# Tuning a minibinder against adenine phosphoribosyltransferase

The starting design was a 66-residue minibinder with three helices, set against adenine phosphoribosyltransferase from Pediococcus pentosaceus. All structures and outcomes here are computed predictions, untested by experiment.

Target sequence: MTLDLHDYVASIQDFPEKGVTFRDISPLMENGEAYRQATNAIIKFARDKGVEMIVGPEARGFIVGCPVAYEMGIGFAPARKKGKLPRETVKATYGLEYGKSELYLQKDAIKPGQKVLITDDLLATGGTIAATIELVEKLGGIVVGTAFFIELKDLNGREKIKDYDTLSLMEY

Starting binder: QIEPAEAREAAQKALDLYRRGKISVQRAEAVVFIIYQFLDPDDEDDRKAMKFLEGVMEILAKALHQ

In silico complex, binder last:
């Protein structure tokens, strides 16, 4: 039976303050069947596109991408903040008006022409995923898709990545 | 995962959508709280973004109680 993954996002009334409805996504990962279903959907998406390598930004992009890489028998490369990766790296920068964020990928992580899926848990305005795409493409990788557990539709992050096939498992 | 610069941008966009009447105050708050839980309080840049988001939450909370 296919689960409705929205049932695994808790709504906590009046937390942290009266009048607020907090949405807790922890139950998705805590329930093994829900987590397996979410992961299997991304595996199918990856297989359909011939994905050869998974990239995910730290740290929760690892939680999404590592089980996919494991099941498919392919590799995973982390995109990380400044100073966290040894050896030579490339960087991508996001944000000017609201401050800067930087992400790094090891220069030898991606082979030119390699088909890459980028995974993360959240698609908001698209800044993090756009920076991660930039890292992969700097190394000559081909981003064949992006995949997320949650998309915040009001923020229209898909516009920033409209040239890429994108899977979102839950929309809010 | 969300980078701190994107978190600030996303929270401001949610607030702006509410102010323009595109989404309810409850919807804007829900979006901002979702983003907030994706930030790491042990990371200095994320902590700064969390403070920014707390400011947005305060504005939205005041609007909710009016």
């Amino acid at each position: 039976m296919t689960l409705d993954l929205h049932d695994y996002v808790a709504s906590i009334q009046d937390f942290p303050e009266k009048g607020v409805t907090f949405r807790d996504i922890s139950p998705l990962m805590e329930n093994g069947e829900a987590y397996r279903q979410a992961t299997n959907a991304i595996i199918k998406f990856a297989r359909d596109k011939g994905v050869e390598m998974i990239v995910g930004p730290e740290a929760r992009g690892f939680i999404v991408g590592c089980p996919v890489a494991y099941e498919m028998g392919i590799g995973f490369a982390p995109a990380r903040k400044k100073g966290k990766l040894p050896r030579e790296t490339v960087k991508a920068t996001y944000g000017l008006e609201y401050g800067k964020s930087e992400l790094y990928l090891q220069k030898d992580a991606i082979k030119p022409g390699q088909k890459v899926l980028i995974t993360d848990d959240l698609l908001a305005t698209g800044g993090t995923i756009a920076a991660t795409i930039e890292l992969v493409e700097k190394l000559g990788g081909i981003v064949v898709g992006t995949a997320f557990f949650i998309e915040l539709k009001d923020l229209n992050g898909r516009e920033k990545i409209k040239d890429y096939d994108t899977l979102s498992l839950m929309e809010y | 995962q969300i980078e701190p610069a994107e978190a600030r941008e996303a929270a401001q966009k949610a607030l702006d959508l509410y102010r323009r009447g595109k989404i309810s105050v409850q919807r804007a708050e829900a979006v901002v709280f979702i983003i907030y839980q994706f930030l790491d309080p042990d990371d200095e840049d994320d902590r700064k973004a969390m403070k920014f988001l707390e400011g947005v939450m305060e504005i939205l909370a005041k609007a909710l109680h009016q």

The binder's N-terminus reached toward target Asp120 and Asp121, while its first helix met the target's Thr125 to Thr128 segment, Tyr94 and Tyr98. The second helix lay across target Phe22, Arg23, Leu152 and Leu155, and the third touched Gly19 and Lys81. Each round was compared with the baseline, meaning the best design up to that point.

## Round 1: Arg8Gln

Binder Arg8, in the first helix, rested against target Tyr98 and hydrogen-bonded to its backbone. Following Arg8Gln, predicted binding was essentially unaltered, and the baseline stayed. Glutamine made the same contacts, suggesting that they did not require a positive charge.

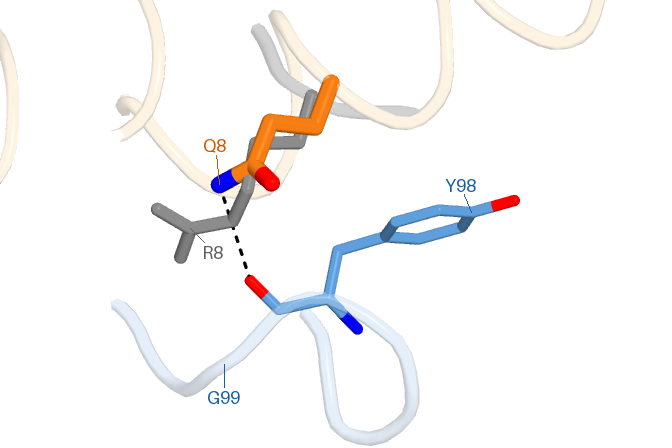
Arg8Gln near target Tyr98 and Gly99, with the old side chain gray, the new one orange and target residues blue. In every panel, a dashed line is a polar contact in that particular model; the text goes by what most predictions agree on, which may be fewer bonds.

## Round 2: Asp43Trp

Asp43, in a binder loop, formed a salt bridge with target Lys81. The modeled complex suggested that Asp43Trp did not appreciably change binding, so it was not kept. Tryptophan lay against target Lys81 and Lys84, while binder Glu3 picked up a salt bridge to Lys81, possibly offsetting the lost one.

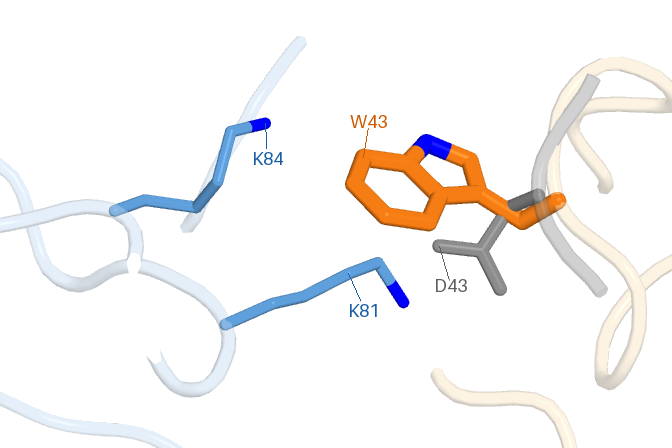
Asp43Trp beside target Lys81 and Lys84.

## Round 3: Ile2Trp, Arg8Val and Ala30Tyr

Binder Ile2 touched target Leu122, Arg8 held Tyr98, and Ala30 grazed Thr21 and Arg23. With these three mutations, the binder likely ranked below the baseline, which stood. It could not be placed reliably on the target, so no contacts explained the result.

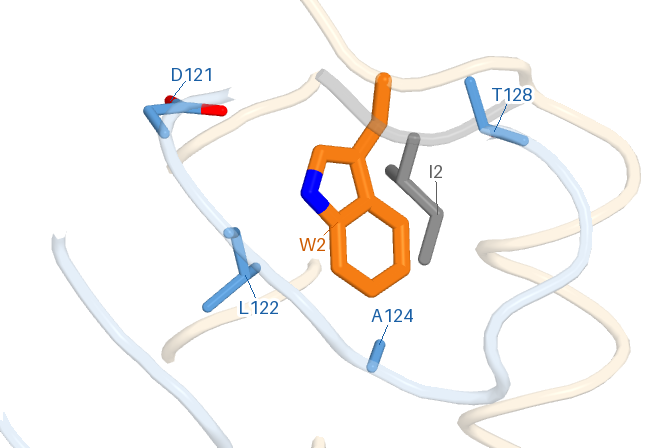
Ile2Trp with target Asp121, Leu122, Ala124 and Thr128.

## Round 4: Glu3Leu

Binder Glu3, just before the first helix, sat against target Ser101, Leu103 and Thr128. Once Glu3Leu was introduced, the predicted interaction strengthened, and this became the baseline.

Leucine kept the backbone hydrogen bond to target Thr128, and binder Pro4 now touched Ser101. An uncharged side chain may have suited this spot because tucking away a carboxylate means stripping off its water, which costs energy.

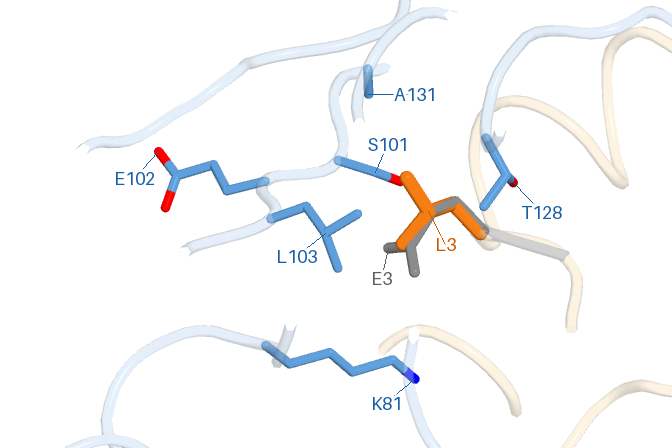
Glu3Leu among target Lys81, Ser101, Leu103 and Thr128.

## Round 5: Glu6Gln, Arg8Lys and Gln12His

Binder Glu6 hydrogen-bonded to the target backbone from Thr125 through Thr128 and to those threonines' side chains, while binder Arg8 and Gln12 leaned on Tyr98. The prediction was that recognition would deteriorate should these mutations be made, and they were dropped.

Lys8 preserved the Tyr98 contacts and His12 added a hydrogen bond there, but Gln6 lost its bond to the backbone of target Thr128. A row of backbone NH groups suits an anion, making the missing charge a plausible cause, though it was not isolated.

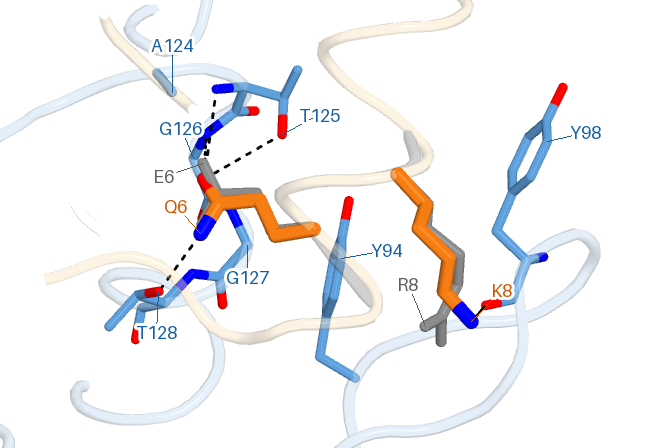
Glu6Gln and Arg8Lys with target Tyr94, Tyr98 and Ala124 through Thr128.

## Round 6: Leu3Phe

Binder Leu3 nestled against target Ser101 and Thr128. Following Leu3Phe, computed binding was reduced, so leucine stayed. The ring also reached target Lys81 and Leu103, but binder Pro4 left Ser101 and Arg8 left Tyr98. The extra bulk may have nudged the first helix out of position.

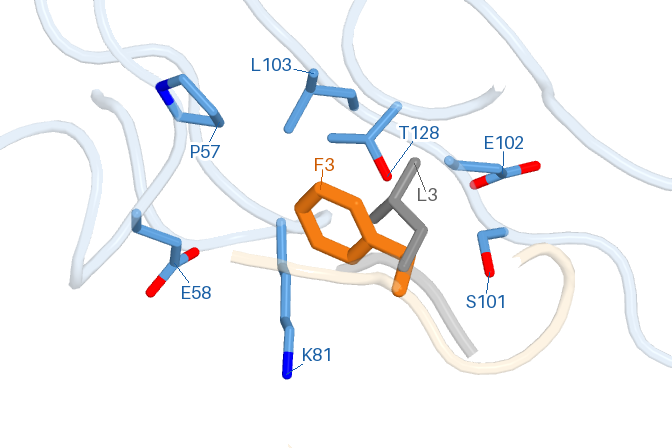
Leu3Phe among target Lys81, Ser101, Leu103 and Thr128.

## Round 7: Asp43Pro

Binder Asp43 still paired with target Lys81. The modeled complex suggested that Asp43Pro loosened binding, and the baseline held.

Proline only brushed the lysine. Tryptophan had given up the same salt bridge without penalty, so the difference may have come from proline's constrained backbone or its lack of replacement packing.

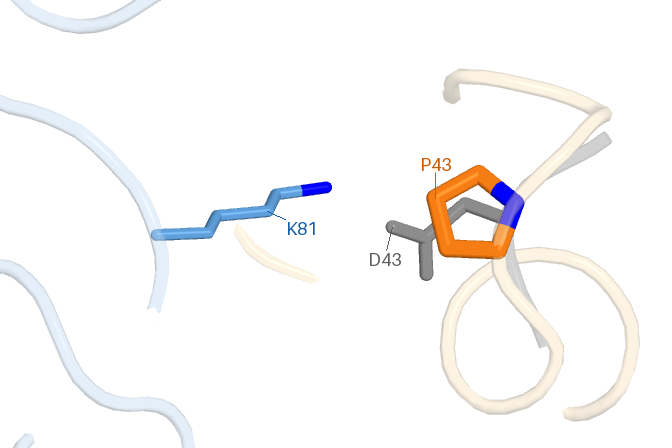
Asp43Pro beside target Lys81.

## Round 8: Gln1Gly and Ala30Glu

Binder Gln1 contacted target Glu58 and bonded through its backbone to Asp120 and Asp121. Ala30, in the second helix, scarcely reached target Thr21. With Gln1Gly and Ala30Glu, the binder likely ranked above the baseline, and both were carried forward.

Gly1 gave up Glu58 but retained the backbone bonds, and Glu30 formed a salt bridge with target Arg23. That charge pair offered an appealing explanation, although neither mutation was tried alone.

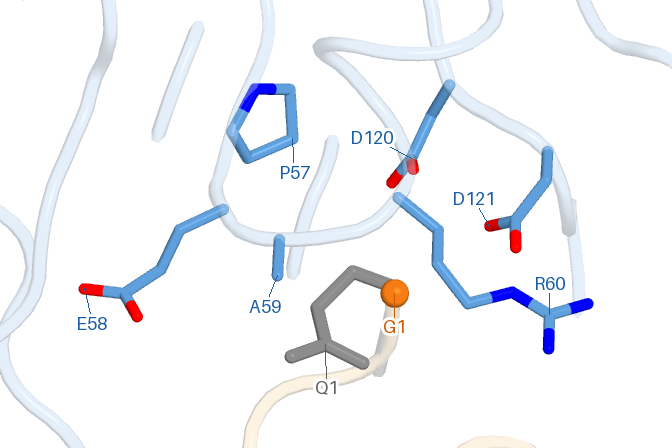
Gln1Gly near target Glu58, Arg60, Asp120 and Asp121.

## Round 9: Glu6Phe, Glu9Ile and Phe33Val

Binder Glu6 gripped target Thr125 through Thr128, Glu9 hydrogen-bonded to Tyr94 and Thr125, and Phe33 covered Pro16, Val20 and Phe22. Once these mutations were introduced, the modeled interaction weakened sharply, and they were discarded.

Phe6 and Ile9 still touched the target, but their side chains could not form hydrogen bonds, and Val33 reached only Phe22. Losing the first helix's polar network probably mattered, though the effects could not be separated.

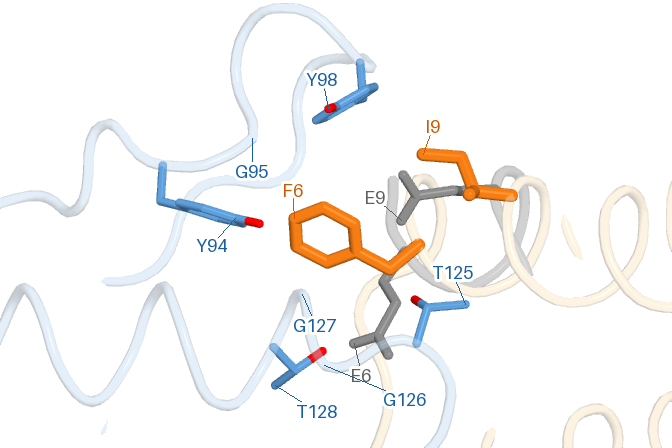
Glu6Phe and Glu9Ile with target Tyr94, Tyr98 and Thr125 through Thr128.

## Round 10: Ala10Met, Ile34Thr and Phe38Met

Binder Ala10 skimmed target Ala124, Thr125 and Leu155. In the second helix, Ile34 met target Arg23 and Leu152, and Phe38 sat among Ile25, Arg60, Asp121 and Leu122. Recognition was expected to deteriorate should all three be made, so the baseline remained.

Met10 settled against target Thr125 and Leu155, but Thr34 made almost no contact and Met38 kept only Leu122. Thinner packing along the second helix may have outweighed any gain.

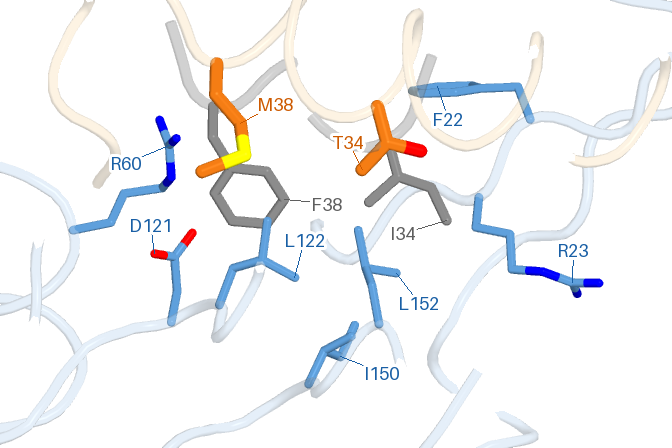
Phe38Met and Ile34Thr with target Arg23, Arg60, Leu122 and Leu152.

## Round 11: Phe38Glu

Binder Phe38 occupied a mixed environment, with nonpolar target Ile25 and Leu122 beside charged Arg60 and Asp121. Following Phe38Glu, predicted binding was enhanced, giving a new baseline.

Glutamate stayed against Leu122 and formed a salt bridge with Arg60, while binder Ile34 also gained contact with Leu122. Pairing with the arginine apparently outweighed repulsion from nearby Asp121.

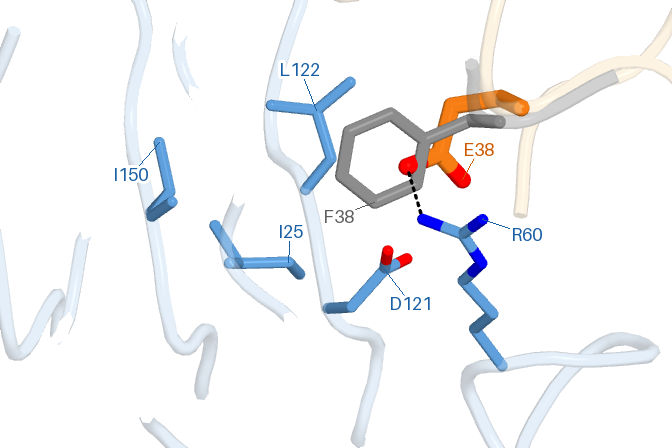
Phe38Glu among target Ile25, Arg60, Asp121 and Leu122.

## Round 12: Val31Ile

Binder Val31, in the second helix, rested on target Leu155. The modeled complex suggested that Val31Ile left binding about the same, and valine stayed. Isoleucine touched the same leucine, so its extra carbon seemed to add little.

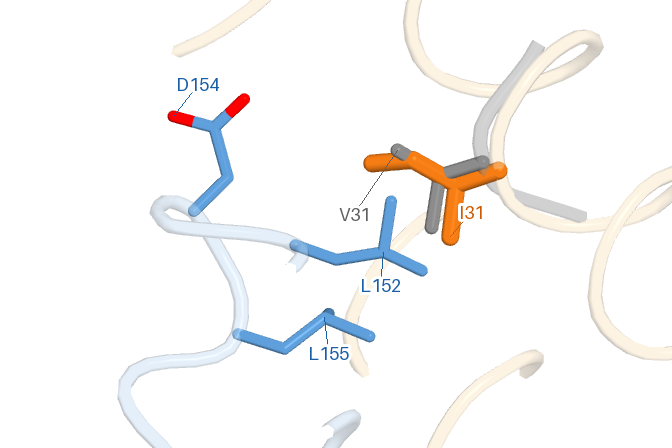
Val31Ile near target Leu152, Asp154 and Leu155.

## Round 13: Ile2Ser and Ala10Val

Binder Ile2 made only glancing contact with target Ala124 and Thr128, as did Ala10 with Ala124, Thr125 and Leu155. With Ile2Ser and Ala10Val, the binder likely ranked below the baseline, and neither was kept.

Ser2 remained marginal, while Val10 pressed against Thr125 and Leu155. Elsewhere, binder Phe33 lost target Val20 and binder Phe52 lost target Tyr98. Crowding at position 10 could have shifted the binder, but removing Ile2 might also have contributed.

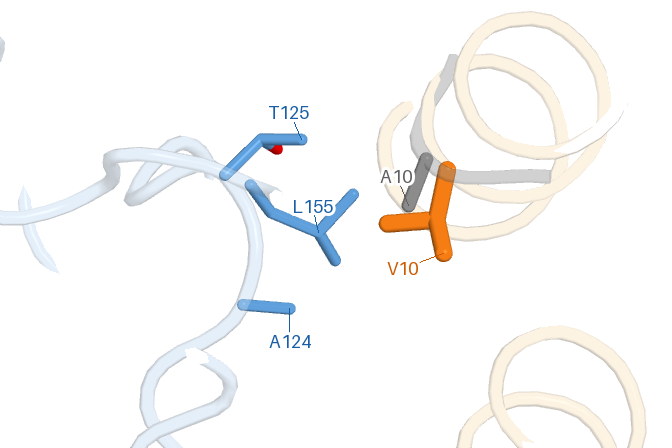
Ala10Val beside target Ala124, Thr125 and Leu155.

## Round 14: Arg8Glu, Phe33His and Phe52Tyr

Binder Arg8 and third-helix Phe52 both touched target Tyr98, while Phe33 lay on Pro16 and Val20. Once these mutations were introduced, the predicted interaction persisted at about the same strength, leaving the baseline in place.

Binder positions 8, 12 and 52 all lost their hold on Tyr98, and His33 kept only Pro16. These contacts therefore looked dispensable, unless opposing effects had canceled out.

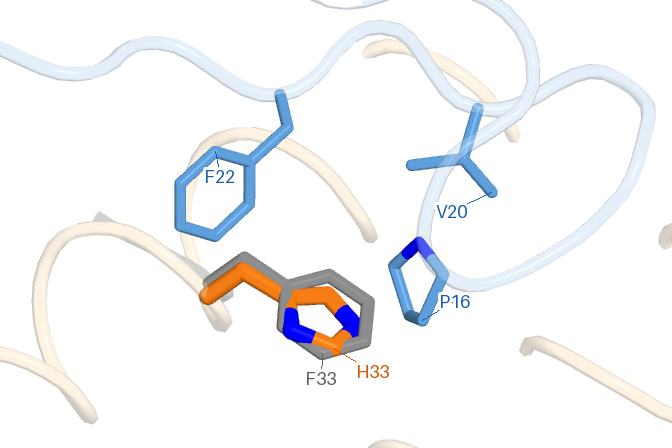
Phe33His near target Pro16, Val20 and Phe22.

## Round 15: Glu6Asp and Arg27Gly

Binder Glu6 bonded along target Thr125 through Thr128. Arg27, in the second helix, formed a salt bridge with target Asp154 and a hydrogen bond to the Tyr172 backbone. Were both mutations made, recognition was predicted to deteriorate greatly, so they were set aside.

The shorter Asp6 kept its charge but missed the Thr125 and Gly126 backbone, and Gly27 made no lasting contact. Lost reach, the lost salt bridge and glycine's tendency to destabilize helices could each have played a part.

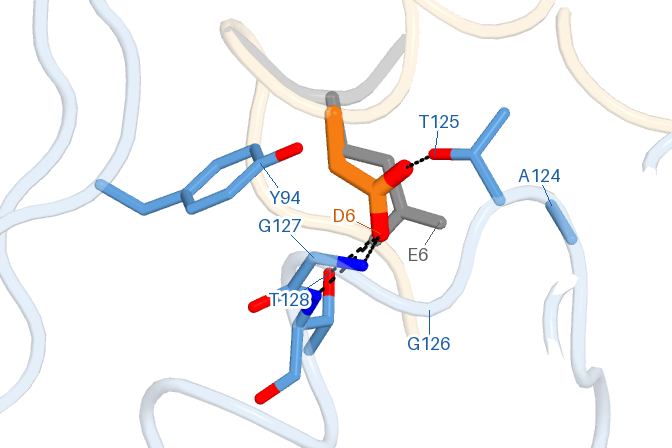
Glu6Asp with target Tyr94 and Ala124 through Thr128.

## Round 16: Glu29Leu, Val31Ile and Ala61Met

Binder Glu29 touched target Val20 and lay near the similarly charged Glu17. Binder Val31 met Leu155, and Ala61, in the third helix, hardly reached Glu17. Following these mutations, computed binding was enhanced, and all three entered the baseline.

Leu29 made little contact but removed the like-charge pairing, and Met61 spread over target Glu17 and Val20. Ile31 stayed on Leu155. Since Val31Ile alone had been neutral, relieved repulsion, new packing or both seemed the likelier cause.

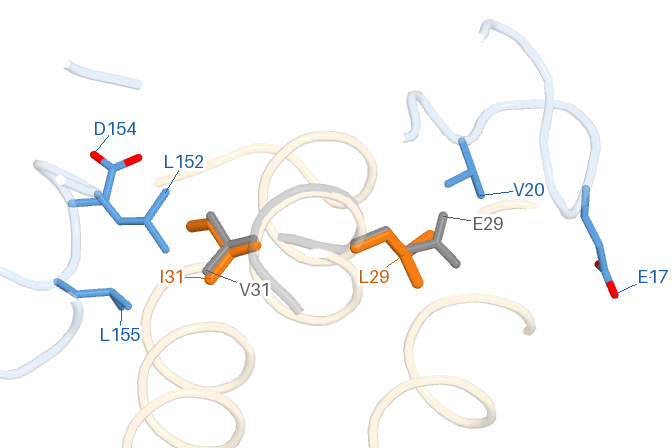
Val31Ile and Glu29Leu with target Glu17, Val20 and Leu155.

## Round 17: Leu64Thr

Binder Leu64, near the end of the third helix, lay against target Gly19. The modeled complex suggested that Leu64Thr made no real difference to binding, and leucine stayed. Threonine just grazed target Glu17, while binder Gln26 gained contact with Gly19 and Val20, hinting that this edge could rearrange at little cost.

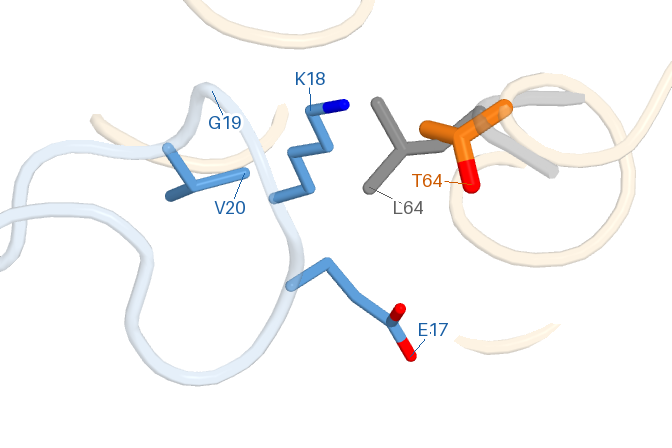
Leu64Thr beside target Glu17 through Val20.

## Round 18: Met61Lys

Binder Met61 covered target Glu17 and Val20. With Met61Lys, the binder likely ranked alongside the baseline, which was retained. Lysine formed a salt bridge with Glu17 but let go of Val20, perhaps an even trade.

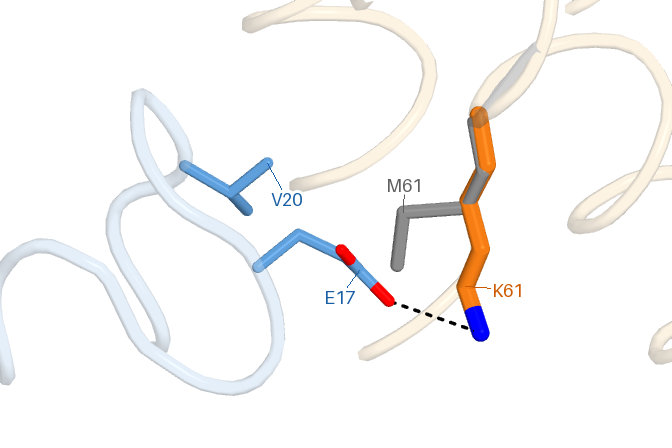
Met61Lys beside target Glu17 and Val20.

## What this target wants from a binder

The best design came from round 16 and was predicted to bind far better than the start. It carried Gln1Gly, Glu3Leu, Glu29Leu, Ala30Glu, Val31Ile, Phe38Glu and Ala61Met.

Final binder: GILPAEAREAAQKALDLYRRGKISVQRALEIVFIIYQELDPDDEDDRKAMKFLEGVMEILMKALHQ

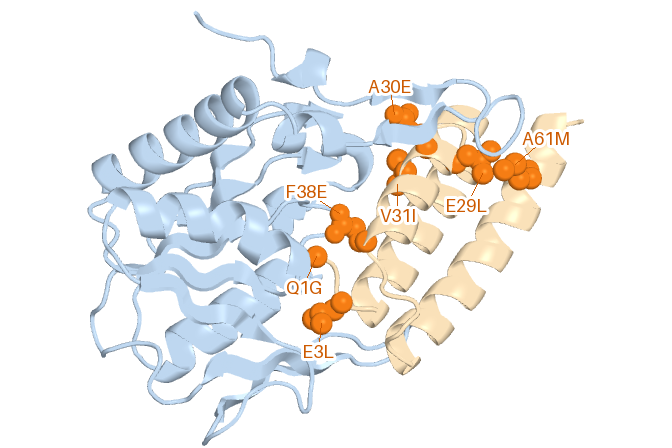
The final complex, with the target pale blue, the binder pale orange and side chains that differ from the start as orange spheres.

The predictions favored glutamate at binder position 6, with the charge and length to engage target Thr125 through Thr128. Alongside it, Glu9 bonded to target Tyr94 and Thr125, and Arg27 paired with target Asp154. Every variant altering these binder residues fared worse, though always with other mutations present.

Along the second helix, the favored designs met target arginines with acids: Glu38 for Arg60, supported by a single mutation, and Glu30 for Arg23, supported only as part of a pair. Nonpolar side chains at binder positions 31 and 34 covered target Leu155 and Leu152, and at position 3 leucine outranked both glutamate and phenylalanine. Near target Glu17, the preferred combination had an uncharged binder residue 29 with methionine or lysine at 61. Binder positions 8, 33, 52 and 64 appeared more forgiving.

The predictions argued against proline at binder position 43 and an aromatic ring at 3. More tentatively, they disfavored enlarging Ala10, putting a small polar residue at 34, and shortening or neutralizing Glu6.